# A nanobody against a putative transcriptional regulator

The target is a putative transcriptional regulator from Gammaproteobacteria.

Target sequence: MKPDTENTTSTSVKAIEHRSPCPIARSLDLMGDRWTLLIMRDALFLKGRTFADFCASRERIPTNLLSDRLRKLVGLGLLDKVPYQERPPRFEYIPTERGKALKPMLRAMKVFGEQHLDGHTKT

Starting nanobody binder, numbered sequentially along the chain: QVQLVESGGGLVQAGGSLRLSCAASGAIDILYTMTWFRQAPGKEREFVAAVNRLTGSATYLPSVKGRFTISRDNAKNTVYLQMSSLKPEDTAVYYCGGFNTASKSDPDTKMYWGQGTQVTVSS

Folding the sequences together gives this model.
């Protein structure tokens, strides 16, 4: 017995809240590009705060991408854009408590990289 | 059009407390971050605190951390600065400010400021 095609039109508004309920997938939707987690690494562990600090990273993120990624990180509540000078206005990008929650994940990525991506060296 | 109006300043004895308010009106939906700066006589304005209106995340000048608390009441479009354990060096005009964090670069960020409220801490 087949259901009446209700799935074809009536509720097919295609409400796309997110692609998957999996927490890992939801995290990747926010930060799964090549640059976002490196900016957070610098902010959380290397005391990067200003646009110039992030520009000076070893990976040399292009400035247009850096601008876009900082705006995204602020919009996601992972960094706060905080003024420290009025004239001219200058800003620091400060990790939030939500942003600091990324520390264990970044530490785990570092351990994996050290042990499995450069790991032909015997101990 | 954005207007910011501070209130709650006054004279208080050292060790005392004061609560500043900043009422925002007009096109305030663009103000994602609200901040307090202060200016002591003969000095430059200095950052005191900032709060993200969407997340409530807060950042503080180190010398006021633990004594001052910034908060928001989005239903009233108001940001507060609760000041405790006040010291004579906290004497200043306190300015409420706000800006849109959606800008892609620091030079494009427009800051909005109130008129200021005087806080005087006597010994």
């Amino acid at each position: 017995m087949k259901p009446d095609t209700e799935n074809t039109t009536s509720t097919s508004v295609k409400a796309i809240e997110h692609r998957s309920p999996c927490p890992i997938a939801r995290s990747l939707d926010l930060m799964g590009d090549r640059w976002t987690l490196l900016i957070m690494r610098d902010a959380l562990f290397l005391k990067g705060r200003t646009f110039a600090d992030f520009c000076a990273s070893r990976e040399r993120i292009p400035t247009n991408l850096l601008s876009d990624r900082l705006r995204k990180l602020v919009g996601l509540g992972l960094l706060d854009k905080v003024p420290y000078q009025e004239r001219p206005p200058r800003f620091e990008y400060i990790p939030t408590e939500r942003g600091k929650a990324l520390k264990p994940m970044l530490r785990a990525m570092k351990v994996f990289g050290e042990q499995h991506l450069d790991g032909h060296t015997k101990t | 059009q954005v207007q910011l109006v501070e209130s709650g300043g006054g004279l208080v004895q050292a060790g005392g407390s004061l609560r500043l308010s900043c009422a925002a009106s007009g096109a305030i939906d663009i103000l994602y971050t609200m901040t307090w700066f202060r200016q002591a006589p003969g000095k430059e304005r200095e950052f005191v605190a900032a709060v993200n209106r969407l997340t409530g995340s807060a950042t503080y000048l180190p010398s006021v951390k633990g004594r001052f608390t910034i908060s928001r009441d989005n239903a009233k479009n108001t940001v507060y600065l609760q000041m405790s354990s006040l010291k004579p060096e906290d004497t200043a005009v306190y300015y409420c400010g706000g800006f849109n964090t959606a800008s892609k670069s620091d030079p494009d960020t427009k800051m909005y400021w109130g008129q200021g409220t005087q806080v005087t801490v006597s010994s």

Every structure and binding outcome here comes from a model rather than a measurement.

## The CDR loops around target K81, V82 and F91

Round 1 makes F99T and A102L in the binder's CDR3. The variant is predicted to bind about as well as the starting design, which remains the working design. F99 lies against target K81, P83 and F91, whereas the smaller threonine keeps no lasting contact. A102 only grazes target R71, but leucine reaches target V74 and its backbone hydrogen-bonds to R71. Binder T101 meanwhile loses V74. A gain and a loss may be cancelling.

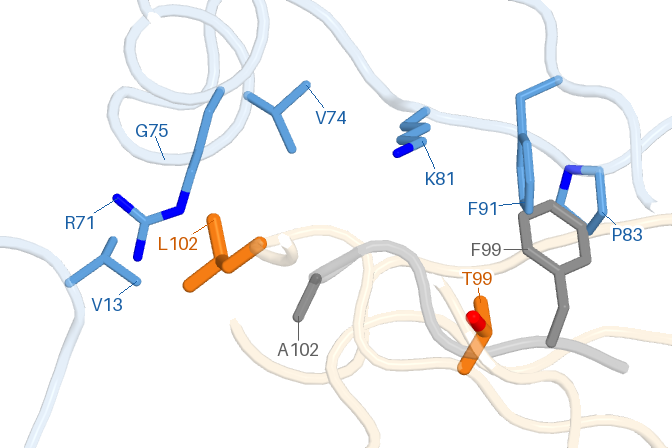
F99T and A102L near target R71, V74, K81, P83 and F91, with old side chains gray, new ones orange and target residues blue. The close-ups each come from a single predicted structure, whose polar contacts are dashed; the text follows the consensus of the predictions, so the two can differ.

Round 2 pairs T59P in CDR2 with T109N in CDR3: a large loss in predicted affinity. The model cannot place this variant reliably, so only the old contacts guide us. T59 rests on target V82, while T109 hydrogen-bonds to target K81 and touches F91. Proline may distort the backbone, and asparagine lacks threonine's methyl group for packing.

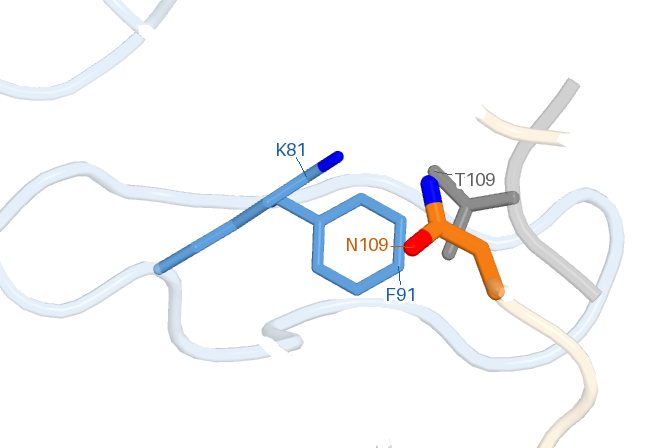
T109N beside target K81 and F91.

Round 3 brings T33R in CDR1 and D106G in CDR3. The binder is expected to hold the target far less firmly, and its position becomes uncertain. T33 brushes target K81, so arginine could bring two positive charges together. Glycine removes the side chain with which D106 meets target F91 and hydrogen-bonds to Y93. Either could be responsible.

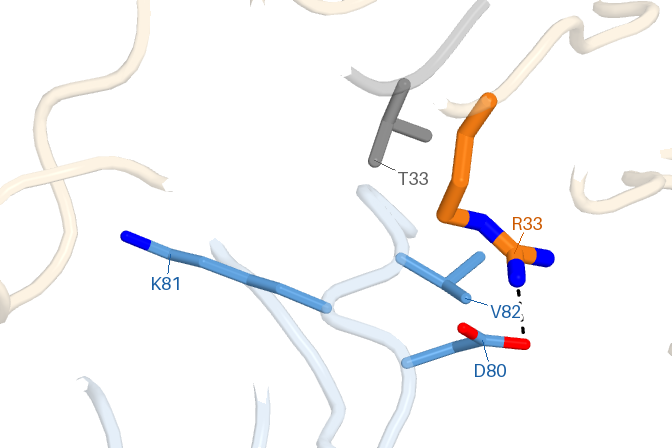
T33R near target D80, K81 and V82.

In round 4, with T59V and T109K in place, modelled binding is much weaker than for the working design. No dependable complex emerges. Valine resembles threonine in shape and might seem suited to target V82, but lysine at 109 replaces a hydrogen-bond partner of target K81 with a like charge. The pairing prevents us from judging valine alone.

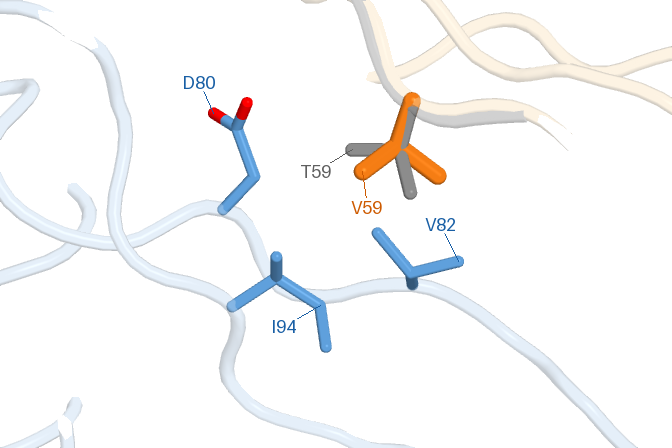
T59V laid onto the earlier design's pose, near target D80, V82 and I94.

Round 5 examines A58M in CDR2 and F99M in CDR3. Predicted binding is diminished, with no trustworthy arrangement to inspect. A58 has no persistent target contact to lose. Methionine at 99 stays hydrophobic, but a flexible chain may fit target K81, P83 and F91 less well than a flat ring.

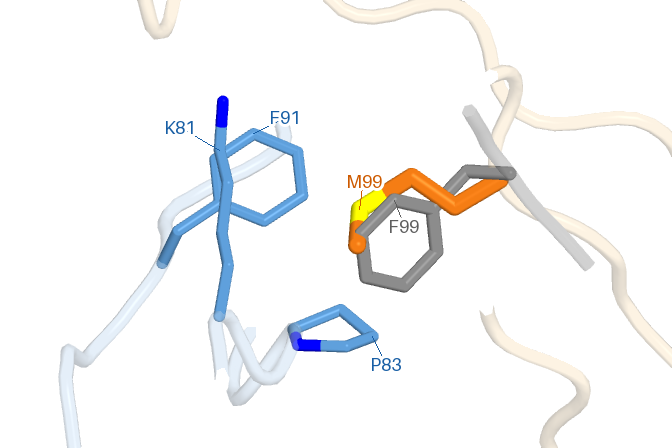
F99M beside target K81, P83 and F91.

Round 6 combines A58R and D106Y, which are thought to leave the binder far less able to bind. Its placement is again unclear. Position 58 has no established target partner. Tyrosine at 106 might appear a match for the target's aromatic F91 and Y93, but it is bulkier than aspartate and gives up a negative charge near target K81.

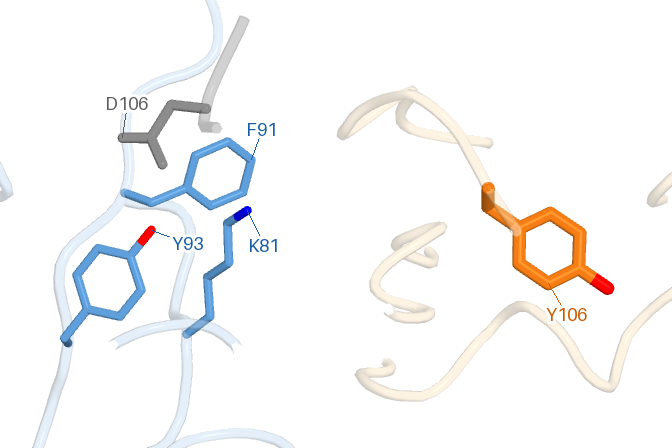
D106Y laid onto the earlier design's pose, near target K81, F91 and Y93.

Round 7 tests K104Q with S105D in CDR3: a steep drop in computed affinity. K104 lies against target R71, close to its like charge, and its backbone hydrogen-bonds to target S67. S105 just reaches target K81. Removing a positive charge and adding a negative one looks favorable here, so the old contacts do not explain the result, and the new ones cannot be modelled reliably.

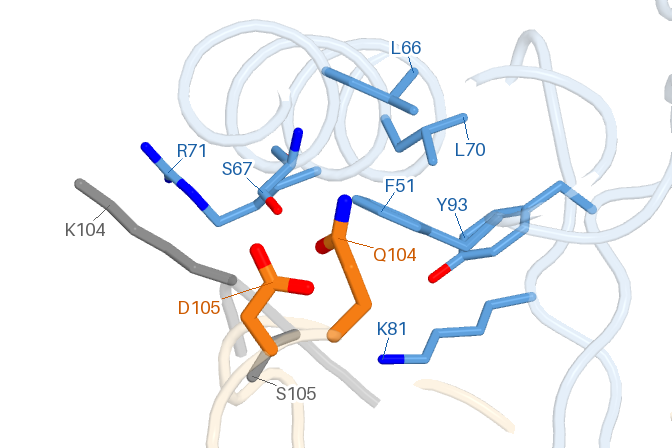
K104Q and S105D laid onto the earlier design's pose, near target S67, R71 and K81.

With round 8's T55G and T59I, both in CDR2, the binder is predicted to grip less firmly, and it finds no well-defined position. T55 only skims target G77, but glycine could loosen the loop. Isoleucine adds bulk where T59 meets target V82. All three replacements at 59 have accompanied losses, though never as single changes.

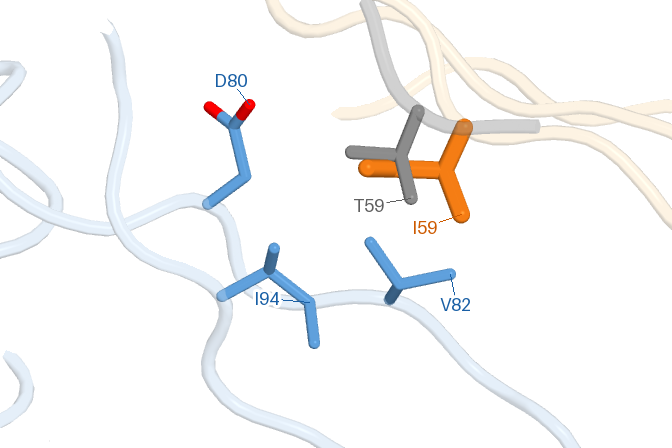
T59I near target D80, V82 and I94.

In round 9, with D106R alone, expected binding is far weaker than for the working design. The complex is uncertain, but this time the loss belongs to one position. Glycine, tyrosine and arginine all remove the short acidic group that hydrogen-bonds to target Y93, suggesting that this site needs it. Arginine may also repel target K81.

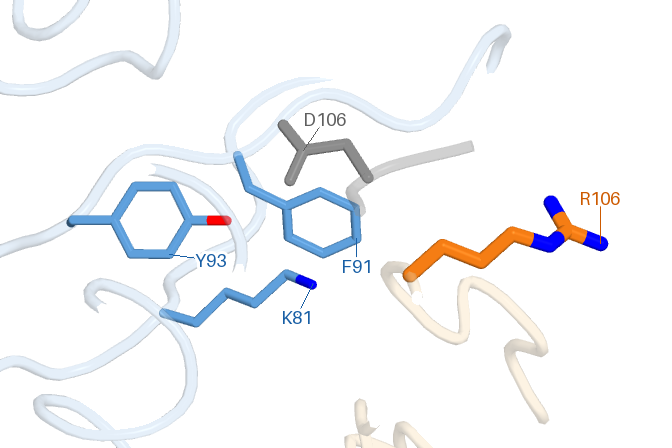
D106R laid onto the earlier design's pose, near target K81, F91 and Y93.

## CDR3 beside the target helix, with neighbors in CDR1 and CDR2

Round 10 examines K104G. Predicted binding is enhanced, and the variant becomes the working design. Lysine's contact with target R71 disappears along with the close pairing of positive charges, and the backbone hydrogen bond moves from target S67 to Y93. Glycine may let this version of the loop settle more comfortably. Charge relief could contribute, though it did not rescue round 7's variant.

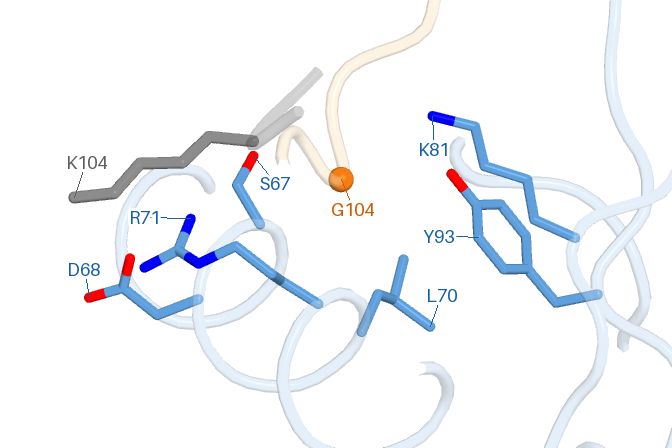
K104G near target S67, R71, K81 and Y93.

Round 11 makes Y32W in CDR1, which is thought to leave the binder about as able to bind, so the working design stands. Neither ring stays in contact with the target. Binder D106 picks up a hydrogen bond to the backbone of target F91, a reminder that an extra contact need not bring a gain.

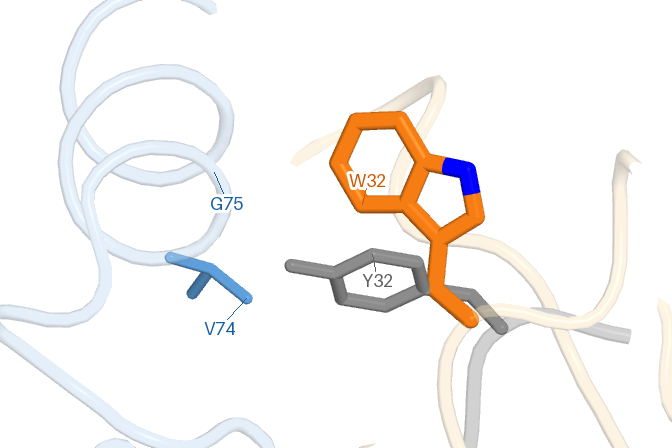
Y32W with target V74 and G75.

Round 12 pairs T35I in CDR1 with S105K in CDR3: a loss in modelled affinity. Isoleucine sits against target P83 just as threonine does. At 105, faint contacts with target S67 and K81 become faint contacts with F51 and S67. Such small shifts do not account for the loss.

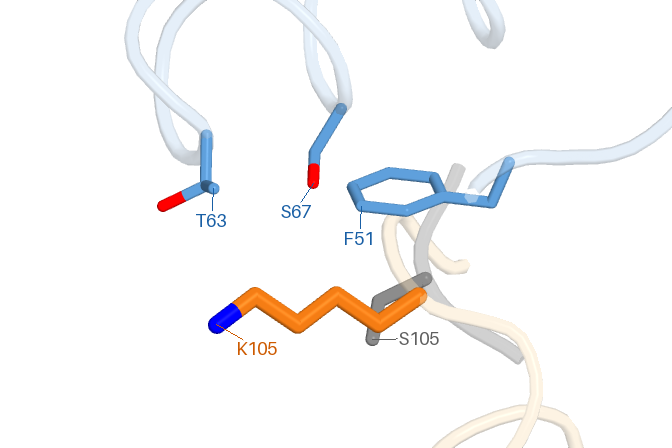
S105K near target F51, T63 and S67.

With round 13's S57D in CDR2, the binder is expected to hold the target less firmly, and it can no longer be placed with confidence. The serine hydroxyl hydrogen-bonds to target D80. Aspartate normally cannot donate that bond and would bring two negative charges together, a likely reason for the loss.

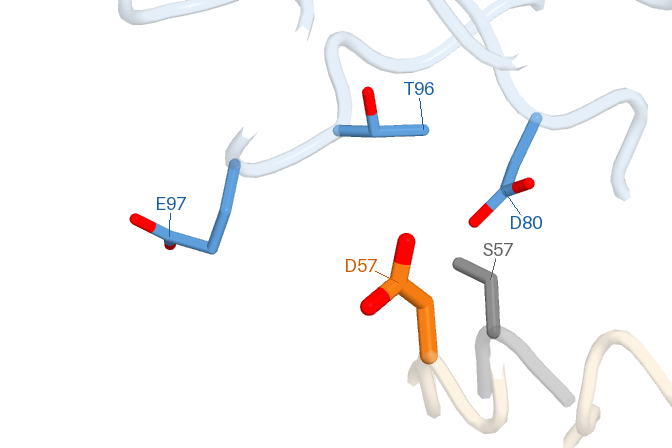
S57D near target D80, T96 and E97.

## CDR3 across target R71, V74 and K81

In round 14, with T101P and A102L in place, predicted binding is much stronger than for the working design, and both changes are carried forward. Proline keeps threonine's contact with target V74 and adds K81. Leucine trades alanine's backbone hydrogen bond to target R71 for packing against R71 and V74.

The effects spread along the loop. Binder S103 and G104 lose their backbone bonds to target K81 and Y93, respectively, while binder D106 gains a salt bridge with K81 and both rests against and hydrogen-bonds to Y93. Proline may hold the loop in a useful shape while leucine covers hydrophobic surface. Neither change is tested alone, so the credit goes to the pair.

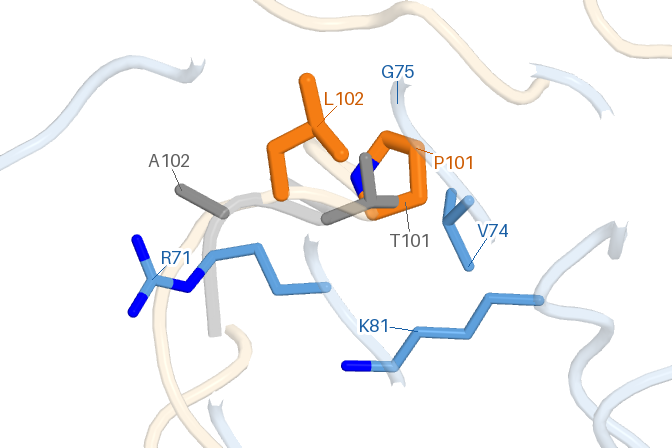
T101P and A102L beside target R71, V74, G75 and K81.

Round 15 examines P101V with T109I. Computed binding is sharply diminished. Valine keeps neither of proline's contacts with target V74 and K81. Isoleucine still touches target F91 but has no hydroxyl to bond with K81. Binder D106 also loses its bond to target Y93, and binder F37 its contact with target Y84. Loop shape and polar contacts appear to matter more here than added hydrophobicity.

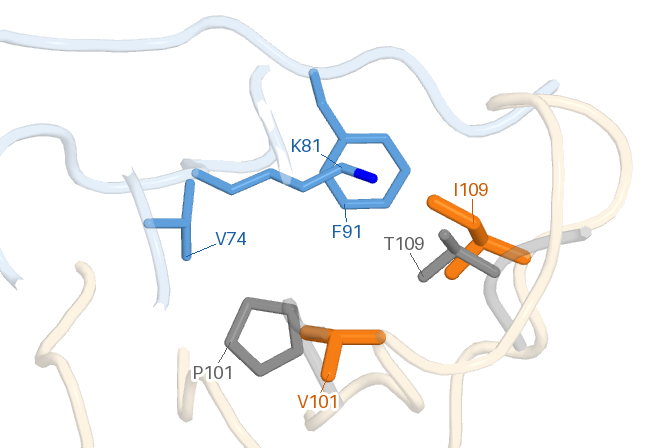
P101V and T109I near target V74, K81 and F91.

Round 16 makes G104K and P107A in CDR3. The variant is predicted to be better able to bind, and it becomes the working design. Glycine at 104 grazes target R71 and K81, lysine grazes S67 and R71, and neither residue at 107 keeps a target contact. Elsewhere, binder F47 gains packing against target P83, and binder T109 against target K81. Lysine no longer presses against R71 as it did originally, perhaps because the surrounding loop has changed. The gain may be indirect and cannot be assigned to either change alone.

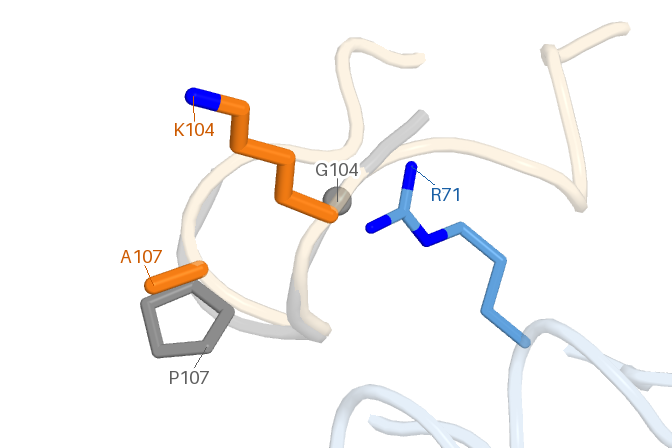
G104K and P107A with target R71.

## The whole interface

The best design overall comes from round 16 and is predicted to bind far better than the start, in a confidently modelled complex. It carries T101P, A102L and P107A, with position 104 back to lysine.

Final binder sequence: QVQLVESGGGLVQAGGSLRLSCAASGAIDILYTMTWFRQAPGKEREFVAAVNRLTGSATYLPSVKGRFTISRDNAKNTVYLQMSSLKPEDTAVYYCGGFNPLSKSDADTKMYWGQGTQVTVSS

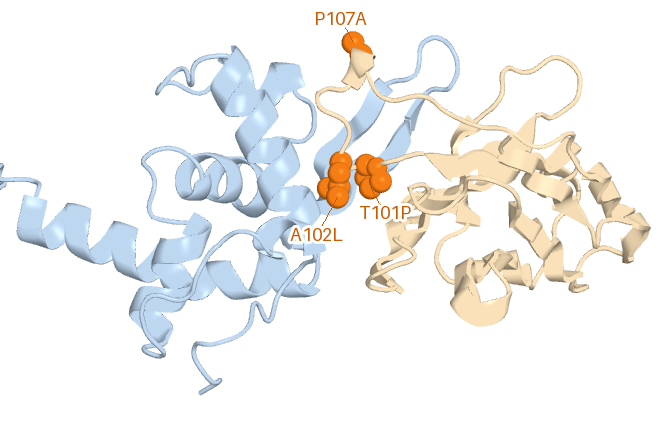
The whole final complex, with the target pale blue, the binder pale orange and side chains that differ from the start as orange spheres.

The predictions favor a binder that covers the target's strand residues D80 to Q85 and F91 with hydrophobic side chains and well-placed polar groups. Binder T35, F37, F47, F99 and M111 surround target P83, while binder R45 forms a salt bridge with target E86 and W113 lies against it. Most of these positions are never varied, so their importance is inferred from contacts.

The clearest preferences are for a short acidic residue at binder 106, facing target K81 and Y93, and an uncharged hydrogen-bond donor at 57, facing target D80. Paired changes also support proline at 101 with leucine at 102 over target V74, and keeping threonine at 59 and 109. Positions 104 and 107 are best judged with the rest of their loop. The predictions argue against a negative charge facing target D80, added positive charges beside target K81, and trading the hydrogen bonds at binder 106 or 109 for bulk.